# Shaping a nanobody against a bacterial PAP2 family phosphatase

The starting design is a 117-residue nanobody (VHH) directed at a bacterial phosphatase of the PAP2 family.

Target sequence: MICLGMMVKNADAKSVVETSGDISQLIIPLSVYASTFIFDDDEGKTEFYESFFLNLGVTYGLKLSVDKTRPDGGSQSFPSGHTSVSFQGATFMYLRYGWKPAIPFYLGAAYVGWSRVDSKRHDTTDVLAGAAIGIASSYLFTKPFKGVTVTPLIKDDAIGLNFSVKW

Starting nanobody: QVQLQESGGGLVEAGGSLRLSCLGSGLFSSFFPFGWFRQAPGKEREFVASIILFSDFTNYADSVKGRFTISRDNAKNTVYLQMSSLKPEDTAVYYCAGVTLFGAVVWGQGTQVTVSS

Co-folded model of the target and the binder:
């Protein structure tokens, strides 16, 4: 009888650290995305969506291509998905809304990364690479909510820069 | 369990002023954005103003810019909406909302603001 008892055994007993890391990597992007709704930030919603899915695509593309063995013997160790999602969320918050509101998200993202190493699901290289991909993904799409924005201005016979200031 | 409670609504003459308060209570009731929304009878709920925790960033609907000011007192875990130069069109139920540490949006019960002409 391959029942609930075997499934519990095969799922391995998760530590509080691993479970809290699993929960935190979901909470970070949910909290960041929900913030764009409360702040009524339509441009931010689009930027988060685009950077979030770019991050997932790059992260999982590398997992499949590299197929590194995990410290616990599993597959697809490089790069860490938990870490990339968490740092993408934290970095979006930093770039869009400033460094002060980003602090708790970076602390949470660092905890998520540490939880992966502590749980032997990833090594330090996997975590640092995940963080870097998450950070880069947010930089590609995210503009400040307030301040100066520089964008290309392309006309029929001219190329220039557009400066936009939000107050 | 996180709760938001609005207060400070009432009846005021056009051109008058009113200050709404939104008090957060419960574990982890300090949040990164707070917003004020309003709903007039027969209309959809609309955005009024928002403020981000620990930031100077605020956002206002065009219809209230220059008349309403949002602020936060972190020590009291309270967000304020100072409303000035009130118009009959500002008559609505005003709601505050925030985002929890778990990504959930929490709404208050609402406070009625009525602006008489």
């Amino acid at each position: 009888m391959i029942c609930l008892g075997m499934m519990v055994k095969n799922a391995d007993a998760k530590s509080v650290v691993e479970t809290s890391g699993d929960i935190s990597q979901l909470i970070i992007p949910l909290s960041v995305y929900a913030s764009t709704f409360i702040f009524d930030d339509d441009e931010g919603k689009t930027e988060f969506y685009e950077s979030f899915f770019l991050n997932l695509g790059v992260t999982y593309g590398l997992k499949l291509s590299v197929d590194k063995t995990r410290p616990d013997g599993g597959s697809q160790s490089f790069p860490s998905g938990h870490t990339s999602v968490s740092f993408q969320g934290a970095t979006f918050m930093y770039l869009r809304y400033g460094w002060k509101p980003a602090i708790p998200f970076y602390l949470g993202a660092a905890y998520v990364g540490w939880s992966r190493v502590d749980s032997k699901r990833h090594d330090t290289t996997d975590v640092l690479a995940g963080a870097a991909i998450g950070i880069a993904s947010s930089y590609l799409f995210t503009k400040p909510f307030k301040g100066v924005t520089v964008t290309p201005l392309i006309k029929d016979d001219a190329i220039g820069l557009n400066f936009s200031v939000k107050w | 369990q996180v709760q938001l409670q609005e207060s400070g609504g009432g009846l005021v003459e056009a051109g008058g002023s009113l200050r709404l308060s939104c008090l957060g209570s419960g574990l982890f009731s300090s949040f990164f954005p707070f917003g004020w929304f309003r709903q007039a009878p027969g209309k959809e709920r609309e955005f009024v103003a928002s403020i981000i925790l620990f930031s100077d960033f605020t956002n206002y609907a065009d219809s209230v810019k220059g008349r309403f000011t949002i602020s936060r007192d972190n020590a009291k875990n309270t967000v304020y909406l100072q409303m000035s130069s009130l118009k009959p069109e500002d008559t609505a139920v005003y709601y505050c909302a925030g985002v929890t540490l778990f990504g959930a949006v929490v709404w208050g019960q609402g406070t009625q603001v009525t602006v008489s002409s």

Numbering runs sequentially along each chain, without an antibody scheme. All structures and binding outcomes here are computed, not measured.

The nanobody sits on a largely helical, nonpolar surface. Its CDR3 lies along target I27, S31, A34 and I38, with backbone hydrogen bonds to S31, while P33 in CDR1 rests on target S35. CDR2 covers target F39, Y97, K100 and P101 and reaches the loop residues F145 and K146. Framework F47 meets target D40. Each mutant is built on the current lead and compared with it.

## 1. A97I

A97I, at the base of CDR3, is predicted to be deleterious. The alanine only grazes target I38, and with isoleucine the complex cannot be modelled reliably. A branched side chain may be too bulky here, so the starting design remains the lead.

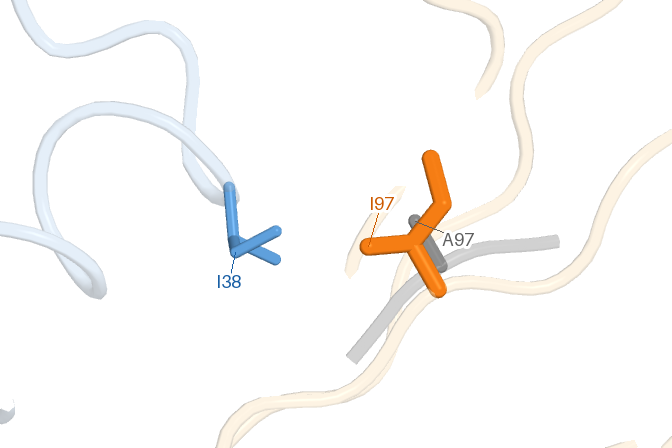
A97I near target I38, with the old side chain in gray, the new one in orange and target residues in blue. In every panel, a dashed line is a polar contact in that particular model; only those that persist from model to model count as bonds in the text.

## 2. F57L

In CDR2, F57L is predicted to boost binding greatly. The phenylalanine lies against target Y97 and K146. Leucine keeps Y97 and trades the lysine for F39 and F145, while the backbone of nanobody T58 gives up its hydrogen bond to K146. The smaller, flexible side chain probably nests among these aromatic rings well enough to outweigh that loss. This mutant becomes the current lead.

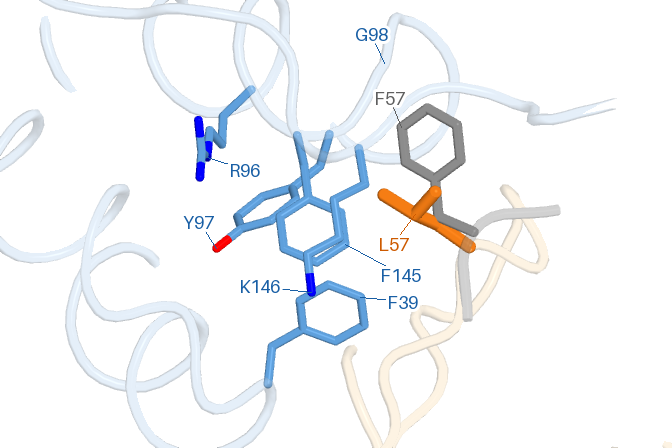
F57L with target F39, Y97, F145 and K146.

## 3. N59D

N59D is predicted to be very harmful and is dropped. In the lead, this CDR2 asparagine hydrogen-bonds to the backbone of target F39 and D40 and leans on F39 and F145. No dependable pose emerges with aspartate. It has nearly the same shape, but cannot donate a hydrogen bond and would bring a negative charge close to D40, either of which could explain the result.

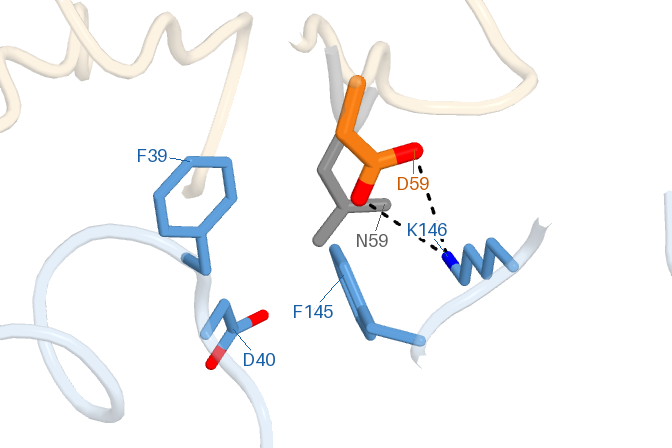
N59D with target F39, D40, F145 and K146.

## 4. G35R

The CDR1 change G35R is predicted to diminish binding sharply. The glycine sits at the edge of contact with target I38, and the arginine mutant finds no convincing placement. There is probably no room for a long, charged side chain beneath this nonpolar contact. Glycine stays.

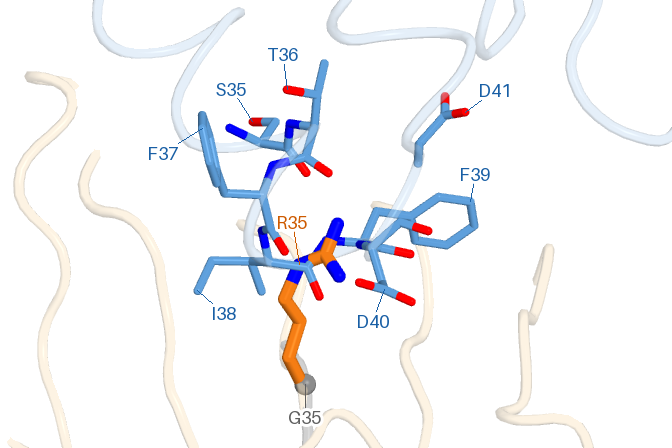
G35R laid onto the earlier design's pose, with target S35 through D41.

## 5. F54T

F54T is predicted to be beneficial and is carried forward. The CDR2 phenylalanine touches target K100 and P101, whereas threonine touches only K100. Meanwhile, nanobody F31 gains contact with target K100, I103 and P104. The benefit may therefore be indirect, with the smaller residue letting CDR1 settle against this helix.

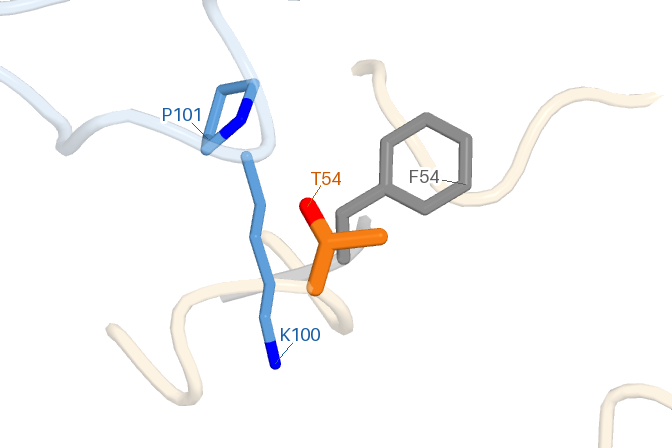
F54T beside target K100 and P101.

## 6. P33N

In CDR1, P33N is predicted to be helpful and joins the current lead. Proline and asparagine both contact target S35 and I38, so the visible difference lies with their neighbours. Nanobody F31 loses its recent contacts, while F32 comes to rest on target S31, S35 and M93. Removing the proline ring plausibly frees the loop to present F32 to the target.

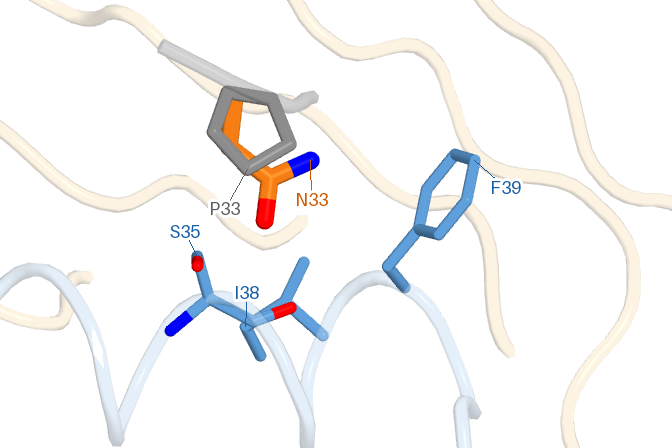
P33N with target S35, I38 and F39.

## 7. S55G

S55G is predicted to diminish binding, so the lead keeps its serine. That CDR2 residue hydrogen-bonds to the backbone of target Y97 and rests on P101. Glycine does neither and merely brushes K100, and nanobody N59 also loses its bond to target D40. The turn seems to need a side chain to hold it against the helix.

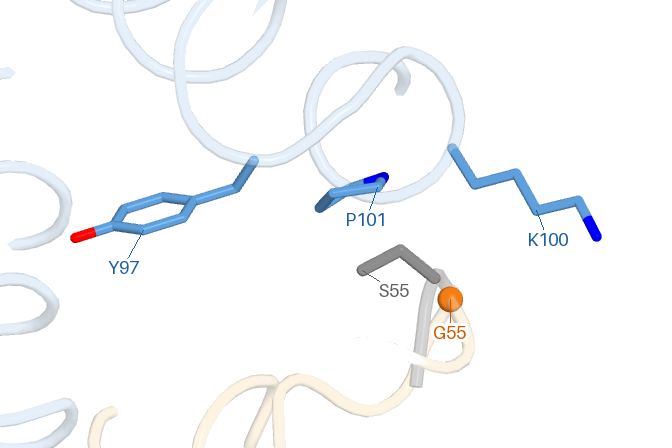
S55G with target Y97, K100 and P101.

## 8. T54F

Restoring phenylalanine with T54F is predicted to be neutral. The ring regains target P101 alongside K100, to no apparent advantage, and threonine stays. The earlier preference for threonine may have depended on the F31 contacts that disappeared with P33N. A substitution's value can shift once a neighbouring loop changes.

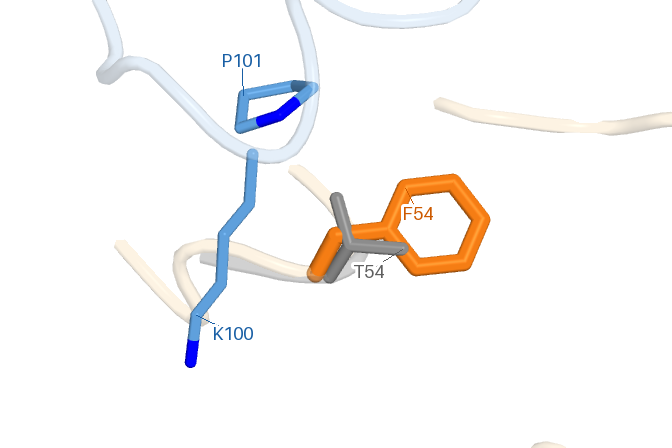
T54F beside target K100 and P101.

## 9. L101Y

In CDR3, L101Y is predicted to be harmless but no improvement, and is not kept. Both residues lie against target P104 and F105, and tyrosine adds a hydrogen bond to the backbone of target P101. That bond may only repay the cost of stripping water from the hydroxyl.

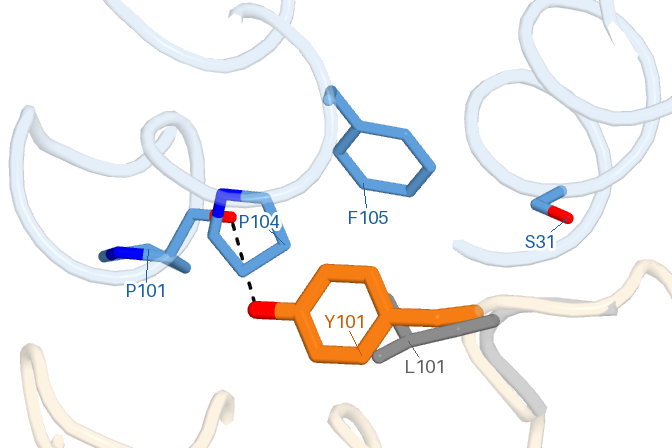
L101Y with target S31, P101, P104 and F105.

## 10. S50G

S50G is predicted to be neutral, leaving the lead unchanged. The CDR2 serine hydrogen-bonds to the backbone of target I38 and contacts F39, which glycine scarcely reaches. In exchange, nanobody A97 meets target I38 and the T58 backbone recovers its bond to target K146. These small adjustments may offset the missing hydroxyl.

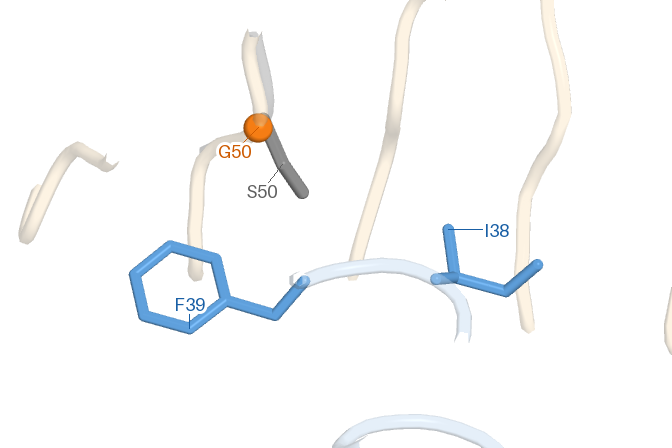
S50G beside target I38 and F39.

## 11. G103R

The CDR3 change G103R is predicted to be strongly deleterious and is discarded. Glycine's backbone hydrogen bond to target S31 disappears, and arginine hardly touches that residue. The disturbance spreads: nanobody F32 and N33 leave target S35, N33 picks up F39, and nanobody S50 loses its bond to target I38. A charged side chain seems poorly suited to this mostly nonpolar helix face.

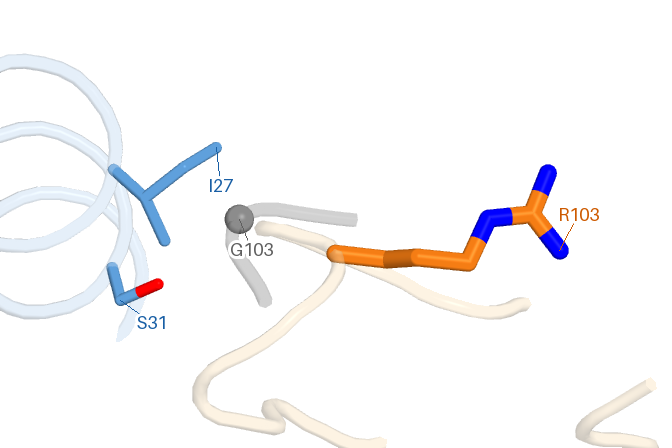
G103R near target I27 and S31.

## 12. S55N

S55N is predicted to leave binding about the same, and serine is retained. Asparagine preserves the bond to the target Y97 backbone and the P101 contact, and adds K100. Nanobody T54 and L57 gain target P101 and V148, respectively. Nanobody N59 loses its bond to target D40, as it does with S55G, which suggests that glycine's penalty comes mainly from losing Y97 and P101.

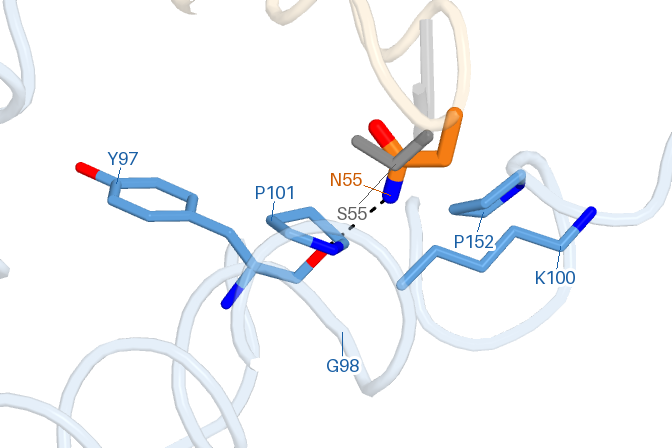
S55N with target Y97, G98, K100 and P101.

## 13. N59H

N59H is predicted to diminish binding severely and is rejected. Asparagine's hold on target F39, D40 and F145 gives way to a complex with no trustworthy pose. Histidine can donate a hydrogen bond, but its ring is larger and differently oriented. Taken with N59D, this suggests that the site needs both the size and the bonding pattern of the amide.

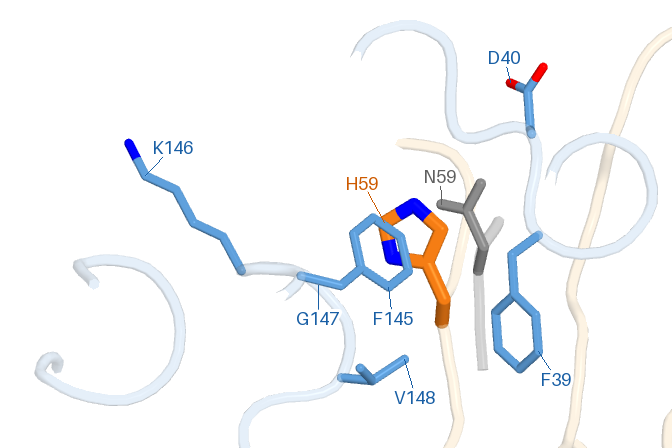
N59H with target F39, D40 and F145 through V148.

## 14. G103F

G103F is predicted to be harmless, without a gain that would displace glycine. Phenylalanine keeps the backbone bond to target S31 and spreads across I27, L30, S31 and A34, although nanobody V105 loses target I38. Since a large ring fits, arginine's penalty probably reflects its charge or the lost backbone bond more than bulk alone.

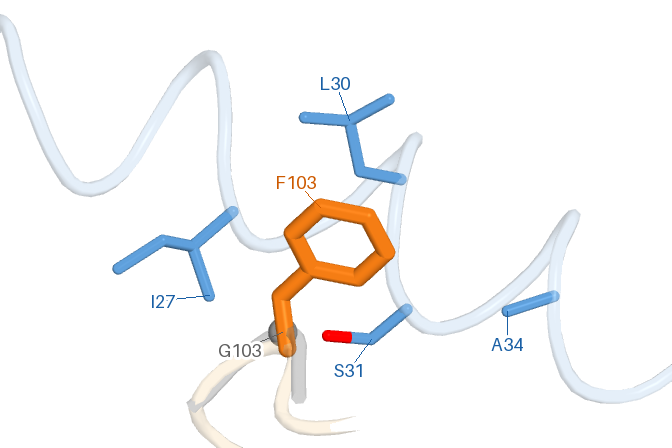
G103F with target I27, L30, S31 and A34.

## 15. S50N

S50N is predicted to be highly deleterious and is set aside. Serine fits against target I38 and F39, but asparagine yields no credible complex. Because glycine is tolerated, crowding is a likelier cause than loss of the serine's hydrogen bond.

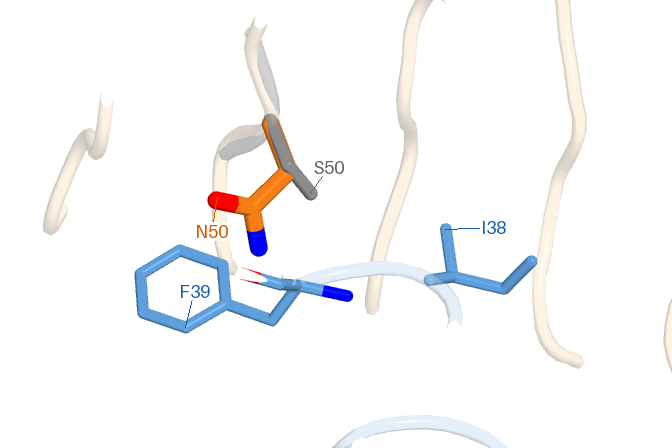
S50N laid onto the earlier design's pose, beside target I38 and F39.

## The final design

The best design is P33N+F54T+F57L. It has a confidently modelled interface and is predicted to bind far better than the starting nanobody.

Final nanobody: QVQLQESGGGLVEAGGSLRLSCLGSGLFSSFFNFGWFRQAPGKEREFVASIILTSDLTNYADSVKGRFTISRDNAKNTVYLQMSSLKPEDTAVYYCAGVTLFGAVVWGQGTQVTVSS

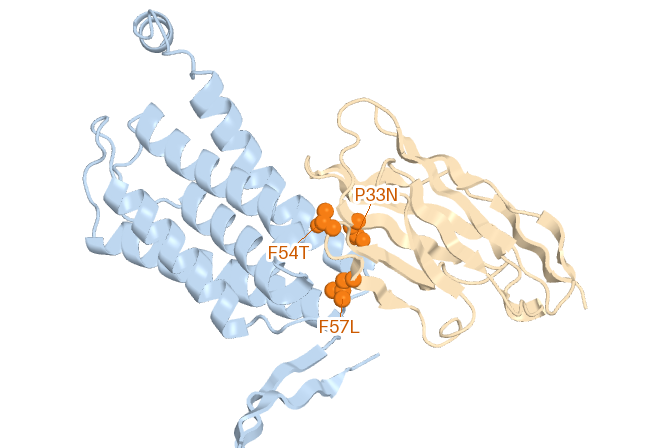
The whole final complex, with the target in pale blue, the nanobody in pale orange and side chains that differ from the start as orange spheres.

## What this target wants

The predictions favor close, uncharged packing around target I38 and F39, secured by hydrogen bonds to the target backbone. On the nanobody, they prefer leucine at 57 among target F39, Y97 and F145, and asparagine at 59 against target F39 and D40. Position 55 suits a small polar residue, serine or asparagine, that can bond to target Y97. Asparagine is favored over proline at 33, apparently because it lets nanobody F32 reach the target.

In CDR3, the models favor keeping the backbone bonds to target S31 and the nonpolar contacts of nanobody V99 and L101. There is latitude at 54 (threonine or phenylalanine), 101 (leucine or tyrosine) and 103 (glycine or phenylalanine), though extra contacts there bring no predicted gain.

The predictions argue against larger residues at nanobody positions 35, 50 and 97, glycine at 55, aspartate or histidine at 59, and arginine at 103.